User: The target is the co-chaperone DjlA N-terminal domain-containing protein from unclassified Flavobacteriales.

Target sequence: MEKQTNLSPLHCIFFIFQSFAYTTDGVLAEEEKKMIGNAMFRWTGSDEKQTRTIIQETLTWGQENIKTIKEQVETMISMIEFLKTQESFDLKKREYFLMDIRNIARSDGKFLDAEKKWHDMMSKQLGVEIKISGETDNAIQESLEKVEKRKIGFRR

Starting minibinder: NSDDMTLKQFIALFIEETELKIEEAEEEGKSEEYIQKRKDYLEDLEDFFDSVPDDVPFDSYNQ

In silico complex, binder last:
């Protein structure tokens, strides 16, 4: 049985930033690493030592505990739900979190439609008011249907 | 259950984004190694998607 670690909200925020970038790209580009590091520097209140500590502890934990993409996605979801229970993760911090997700998604110079859908879904889950809602729900359903149809109609 | 998405819907977003990233990588002329690594991740995502029942809520891990 692996040792249970009590990851702080800051560890969870970094894990989610990293997981989002990692899952969508398969490898963290240097630009993405820089963007995530800068975001964490802001989240620690410009505390370089704490920033390095949070990043290192989270990476070490991840290397020992996350072996598959399934585990990474499941952990990401669990950490989002954990953050939702934290009183310190208030509306203003949720807005900052979403801004940082948007900035990380654009680190390669493009904002893909799927990244926008993910961002908008996260806004809804966090209870942050956004201008894009009904159209986002339809787009998410379309993505599900495309994946399901591909399994039926695939020729390879 | 307040309009929350299903777990399959959540995973489908990552699958679509990975497919778009692969398409971009091919158009940009990235190496075959770069592209294949992302195709391997796509396969892992698709395996995960197939393993999840259709009606599992996104927040099922918050039990």
């Amino acid at each position: 049985m692996e040792k249970q670690t009590n990851l702080s909200p800051l560890h969870c925020i970094f894990f989610i930033f990293q997981s989002f970038a990692y899952t969508t790209d398969g490898v963290l580009a240097e630009e993405e690493k820089k963007m995530i590091g800068n975001a964490m520097f802001r989240w620690t209140g410009s505390d370089e030592k704490q920033t390095r500590t949070i990043i290192q502890e989270t990476l070490t934990w991840g290397q020992e505990n996350i072996k598959t993409i399934k585990e990474q996605v499941e952990t990401m979801i669990s950490m989002i739900e954990f953050l939702k229970t934290q009183e310190s993760f208030d509306l203003k911090k949720r807005e900052y979190f979403l801004m940082d997700i948007r900035n990380i998604a654009r680190s390669d110079g493009k904002f893909l439609d799927a990244e926008k859908k993910w961002h908008d879904m996260m806004s809804k889950q966090l209870g942050v008011e956004i201008k894009i809602s009904g159209e986002t729900d339809n787009a998410i359903q379309e993505s599900l249907e495309k994946v399901e149809k591909r399994k039926i109609g695939f020729r390879r | 259950n307040s309009d929350d998405m299903t777990l399959k819907q959540f995973i489908a977003l990552f699958i679509e984004e990975t497919e778009l990233k692969i398409e971009e990588a091919e158009e940009e002329g990235k190496s075959e190694e770069y592209i294949q690594k992302r195709k391997d991740y796509l396969e892992d995502l698709e395996d995960f998607f197939d393993s999840v029942p259709d009606d599992v809520p996104f927040d099922s891990y918050n039990q």

Model: None of these binders has been made or assayed, so every structure and binding effect is a prediction.

User: Quick sanity check on Glu19Lys/Arg38Ser in the binder: gain, loss, or wash?

Model: A predicted wash. One helix swaps a negative charge for a positive one and the next loses an arginine, but neither the start nor the mutant docks convincingly. The start remains the working design.

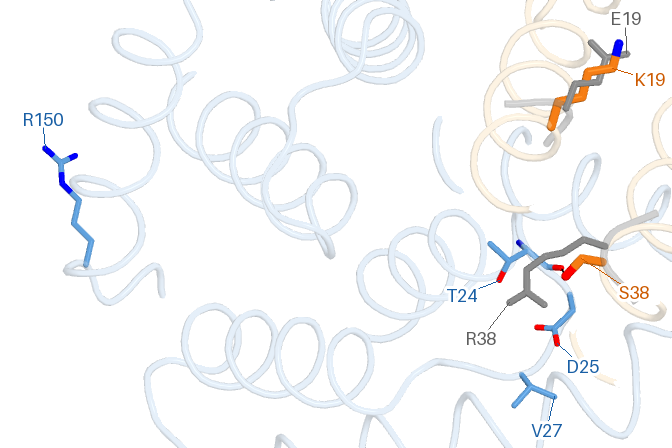
Glu19Lys/Arg38Ser with target Thr24, Asp25, Val27 and Arg150, showing old side chains in gray, new ones in orange and target residues in blue. In every panel, a dashed line is a polar contact in that particular model; the text counts only contacts that most of the models share.

User: What happens to affinity when Phe48Leu is introduced?

Model: Predicted affinity falls, so the substitution is dropped. Leucine keeps this second-helix position hydrophobic but removes the ring. With no reliable pose, contacts cannot explain the loss.

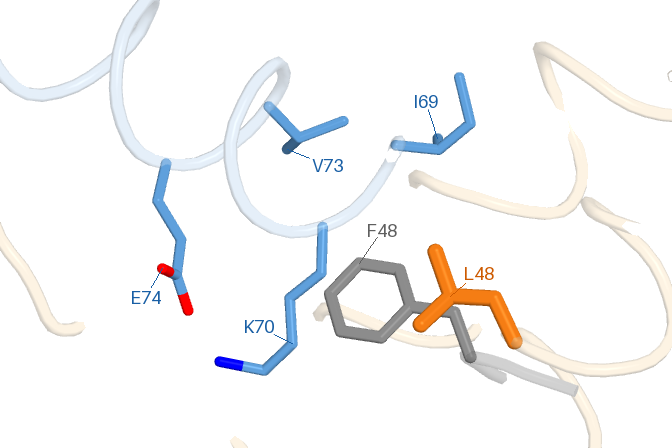
Phe48Leu with target Ile69, Lys70, Val73 and Glu74.

User: Does Lys21Leu/Glu46Met/Asp50Met weaken binding?

Model: No, predicted binding looks unaffected. Replacing charges with hydrophobic side chains on the first two helices leaves the binder's placement unresolved, and the working design stands.

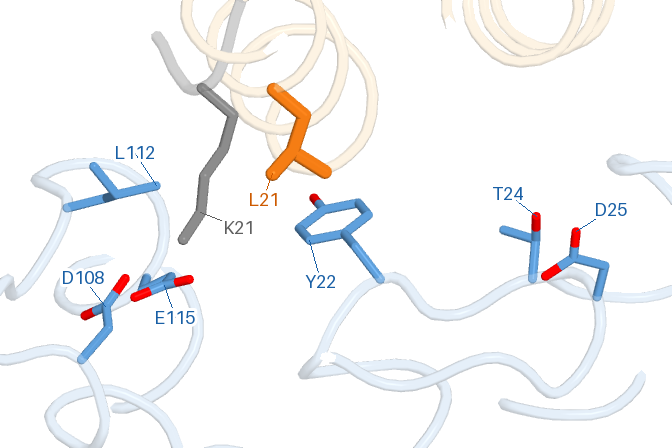
Lys21Leu with target Tyr22, Thr24, Asp25 and Asp108.

User: Is Asp3Asn/Leu13Met/Phe48Leu a gain, loss, or wash?

Model: A predicted loss, again without a trustworthy pose. Phe48Leu is unfavorable alone and may account for it. The changes in the opening loop and first helix do not rescue it, and all are discarded.

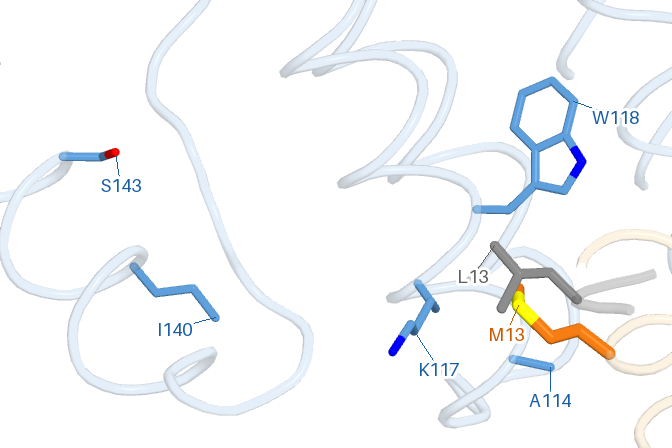
Leu13Met with target Ala114, Lys117 and Trp118.

User: What does Phe49Trp do to affinity?

Model: It is expected to hold steady. A larger ring on the second helix gives no dependable docking, so the working design is unchanged.

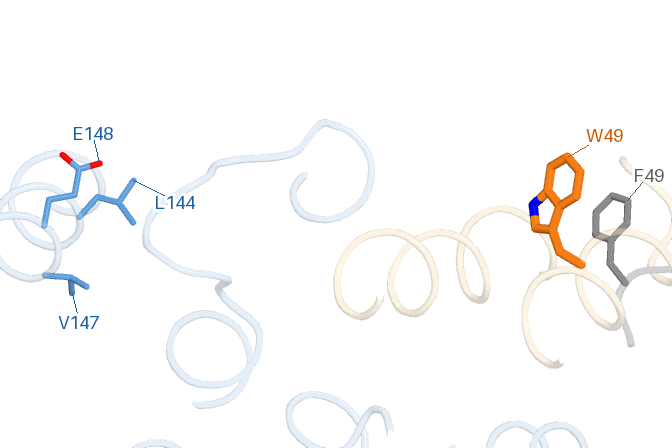
Phe49Trp with target Leu144, Val147 and Glu148.

User: Does Asp44Ala weaken binding?

Model: No, modelled binding is about the same. Removing this second-helix carboxylate leaves the pose uncertain, and the mutant is set aside.

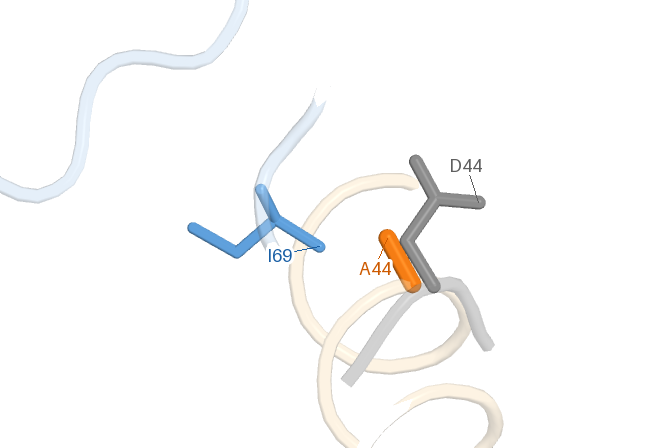
Asp44Ala with target Ile69.

User: Quick check on Asn62Thr: gain, loss, or wash?

Model: A predicted wash. The mutant does find a pose, with Thr62 on the binder's third helix touching target Ile77, Ser78 and Glu81. Those contacts bring no clear advantage, so the start stays.

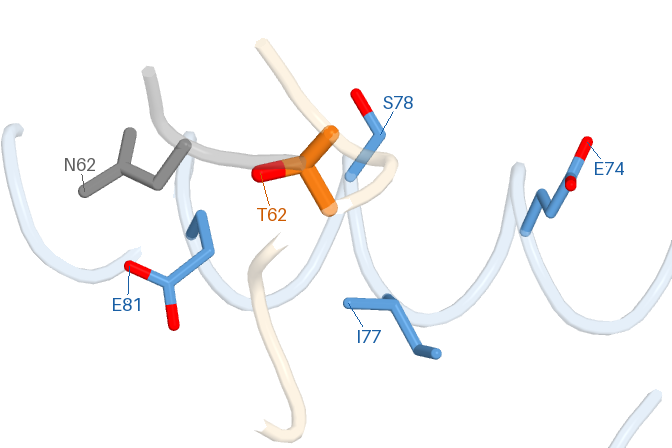
Asn62Thr with target Ile77, Ser78 and Glu81, the old binder overlaid on the new pose.

User: What happens to affinity with Phe58Tyr?

Model: Computed affinity holds steady. Adding a hydroxyl to this third-helix ring yields no reliable interface, and it is not kept.

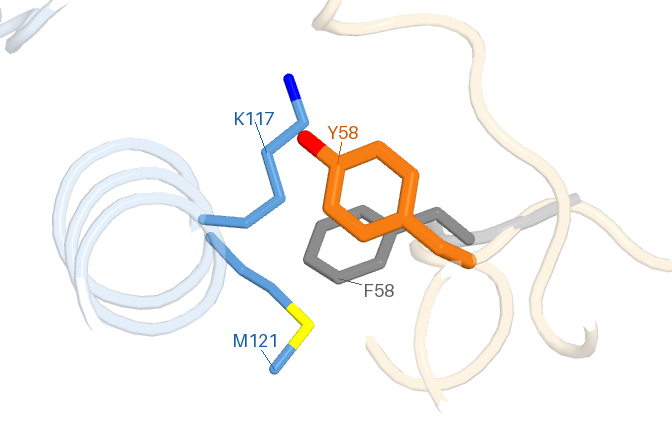
Phe58Tyr with target Lys117 and Met121, the old binder overlaid on the new pose.

User: Does Glu46Gln weaken binding?

Model: No, the prediction is essentially unchanged. Neutralizing this second-helix charge leaves docking unsettled, so Glu46 stays.

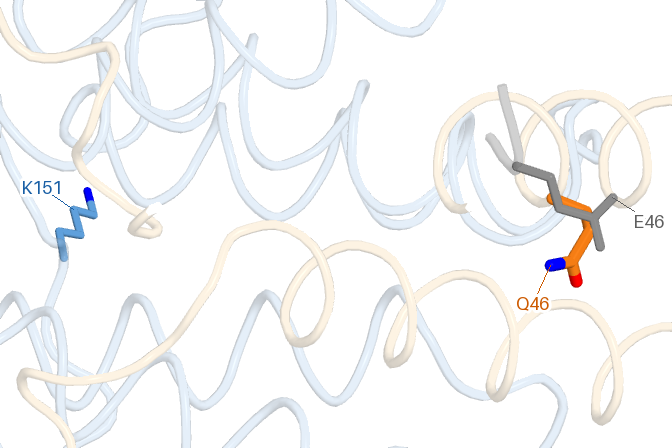
Glu46Gln with target Lys151.

User: And Gln9Arg/Phe48Ser: gain, loss, or wash?

Model: A predicted loss, and both are dropped. There are no credible contacts to read. Every mutant so far lacking Phe48 does worse, which suggests the ring matters, though the new first-helix arginine could contribute.

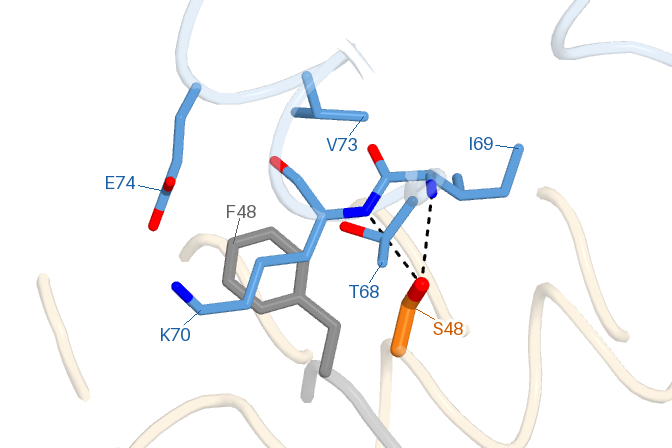
Phe48Ser with target Ile69, Lys70 and Val73.

User: What happens to affinity when Asn62Met is introduced?

Model: Predicted affinity rises, and this becomes the working design. The binder now docks in a defined way, with Met62 against target Ile77 and Gln125. Threonine also reaches Ile77 without a gain, so methionine's longer, flexible, nonpolar side chain probably fills the space between these target helices better.

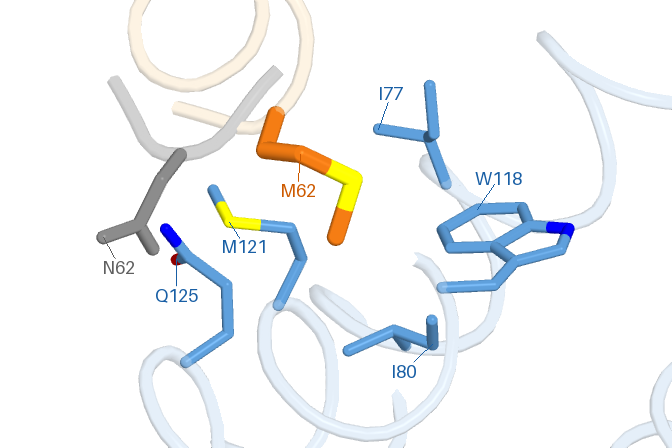
Asn62Met with target Ile77, Met121 and Gln125, the old binder overlaid on the new pose.

User: Does Lys8Arg/Phe58His weaken binding?

Model: Yes, severely in the prediction, and the defined pose disappears. In the working design, Lys8 only grazes target Leu144, whereas Phe58 rests on target Trp118 and Met121. Putting polar histidine on that hydrophobic patch is the likelier cause, although the substitutions are not separated. Neither is kept.

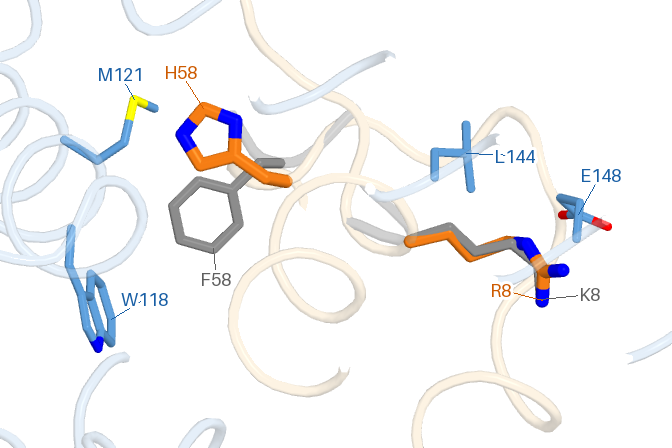
Lys8Arg/Phe58His with target Trp118, Met121 and Leu144, the mutant overlaid on the earlier pose.

User: Quick check on Phe48Tyr: gain, loss, or wash?

Model: A predicted loss, so Phe48 stays. Both rings contact target Lys70 and Val73, but the binder shifts. Its Phe10 picks up target Val73, while its Met5 leaves target Ile140 and its Glu16 leaves target Ser143 and Lys146. The hydroxyl may be hard to accommodate. With leucine also unfavorable, the site seems to prefer a plain aromatic ring.

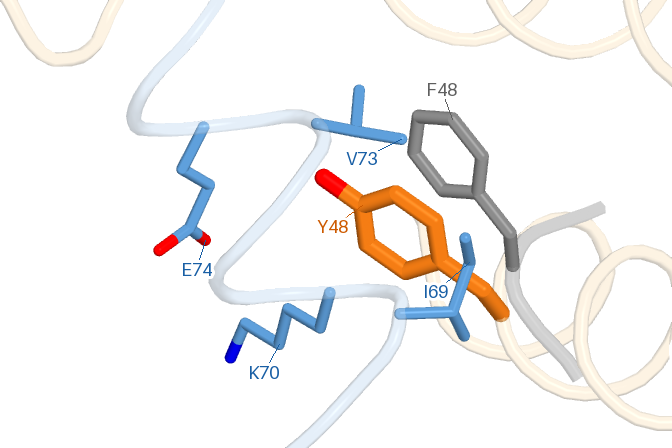
Phe48Tyr with target Ile69, Lys70, Val73 and Glu74.

User: What does Phe58Met do to affinity?

Model: Modelled affinity rises, making this the working design. Met58 keeps target Met121 but gives up Trp118, and binder Met62 now reaches Met121 too. Elsewhere, binder Lys21 loses its hydrogen bond to target Thr24 and salt bridge to Asp25, and binder Tyr61 leaves target Glu74. Given those losses, the contacts explain the gain poorly, but a flexible hydrophobic side chain may let both methionines settle around Met121.

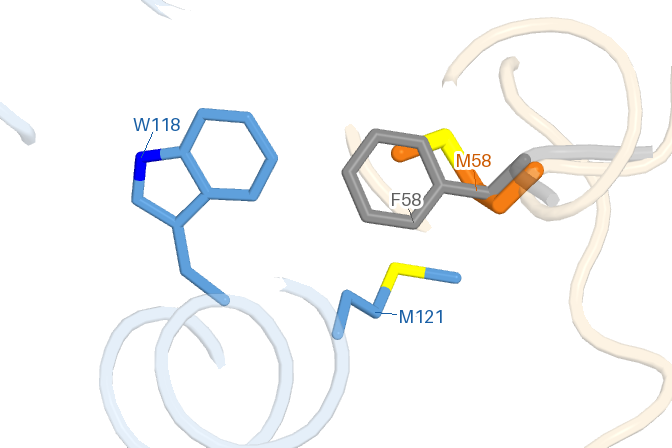
Phe58Met with target Trp118 and Met121.

User: Does Phe10His/Arg38Val/Asp59Ser weaken binding?

Model: Yes, by a large predicted margin, and the binder no longer docks reliably. Beforehand, Phe10 on the first helix lies against target Trp118, Arg38 pairs with target Asp25 and touches Val27, and Asp59 pairs with target Lys124. The mutant makes a hydrophobic contact more polar and removes both salt bridges, so no single substitution can be blamed. It is discarded.

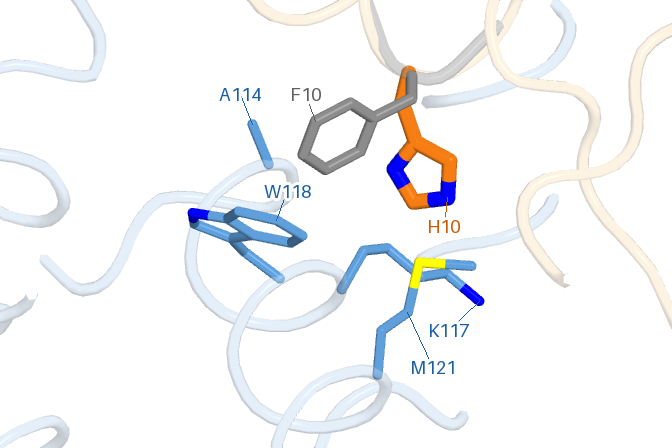
Phe10His with target Ala114, Trp118 and Met121, the mutant overlaid on the earlier pose.

User: Is Lys21Arg/Tyr41His a gain, loss, or wash?

Model: A predicted gain, and both join the working design. Lys21 has no lasting contact, while Arg21 lies against target Asp25 and forms a salt bridge, plausibly helped by its longer reach. On the second helix, His41 retains most of Tyr41's contacts with target Tyr22 through Gly26 and with Ile69, but loses Thr24. Its hydrogen bonds go to the backbone of Thr23 and Gly26 instead of Tyr22 and Thr23. Either substitution could be responsible.

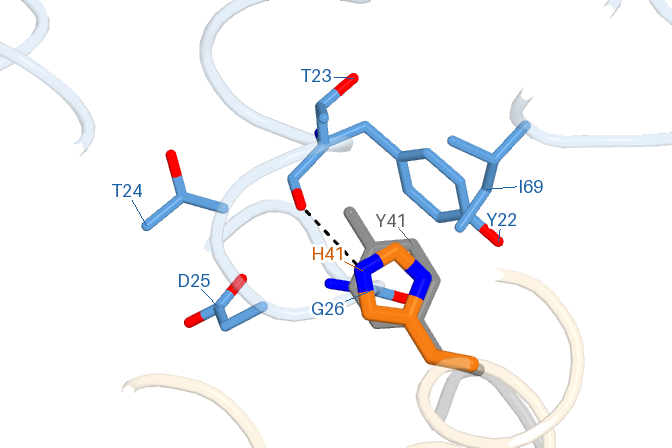
Tyr41His with target Tyr22, Thr23, Gly26 and Ile69.

User: What happens to affinity with Arg38Leu/Asp47Asn/Phe49Trp?

Model: Predicted affinity rises, and all are carried forward. Arg38 by now only brushes target Asp25 and Val27, whereas Leu38 sits against Gly26 and Val27, and binder Tyr34 joins it on Val27. Position 47 has no persistent contact either way, and Trp49 gives up Phe49's contacts with target Leu144, Val147 and Glu148.

Binder Tyr61 gains target Val73, while binder Asn1, Asp3 and Leu13 lose target Asp137, Lys124 and Lys117, respectively. Better nonpolar packing around Val27 is a reasonable explanation, but leucine's part is not isolated.

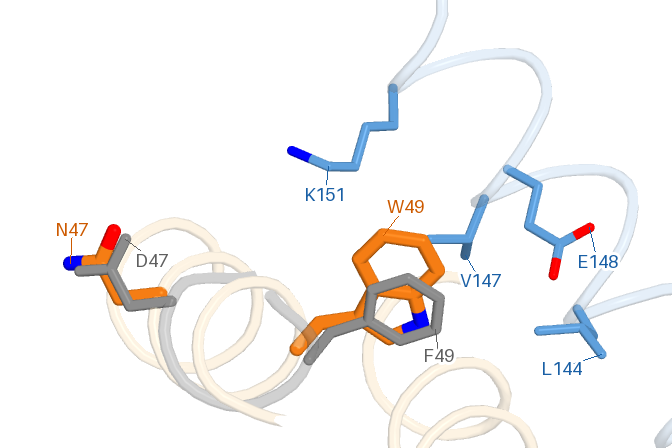
Asp47Asn/Phe49Trp with target Leu144, Val147, Glu148 and Lys151.

User: Which design is best overall?

Model: That last mutant, which carries Lys21Arg/Arg38Leu/Tyr41His/Asp47Asn/Phe49Trp/Phe58Met/Asn62Met. Its predicted binding is far better than the start's, and its interface is modelled with confidence.

Final sequence: NSDDMTLKQFIALFIEETELRIEEAEEEGKSEEYIQKLKDHLEDLENFWDSVPDDVPMDSYMQ

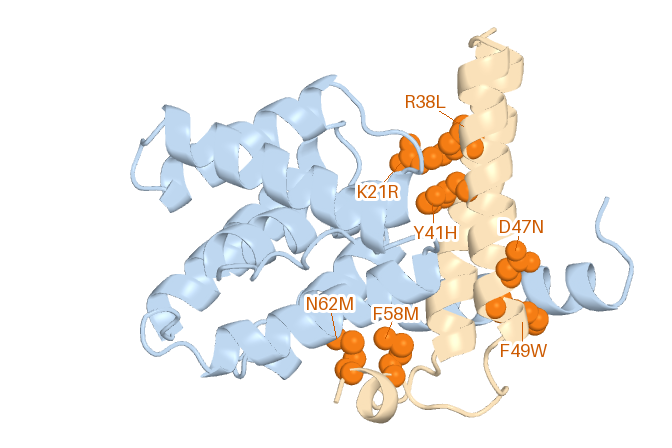
The final complex, with the target in pale blue, the binder in pale orange and side chains that differ from the start as orange spheres.

User: What does this target want from a binder?

Model: The predictions favor nonpolar coverage of its helices. Binder Phe10 and Phe14 cover target Trp118, binder Leu45 and Phe48 meet target Ile69, and binder Phe48 and Tyr61 share target Val73. The best single-substitution evidence supports phenylalanine at binder position 48 and flexible, hydrophobic methionines at 58 and 62, which cover target Met121 and, from 62, Ile77 and Gln125.

Around target Tyr22 to Val27, the favored binder has a ring that hydrogen bonds to backbone at 41, a hydrophobic side chain at 38, and arginine at 21 pairing with target Asp25 and Asp108. These choices are supported only in combination. Binder Asp3, Glu24 and Asp59 supply negative partners for target Lys131, Lys110 and Lys124.

The predictions argue against shrinking Phe48 or adding a hydroxyl to it. Less certainly, since these changes come with others, they discourage histidine at binder positions 10 and 58, beside target Trp118 and Met121, and removing Asp59's charge.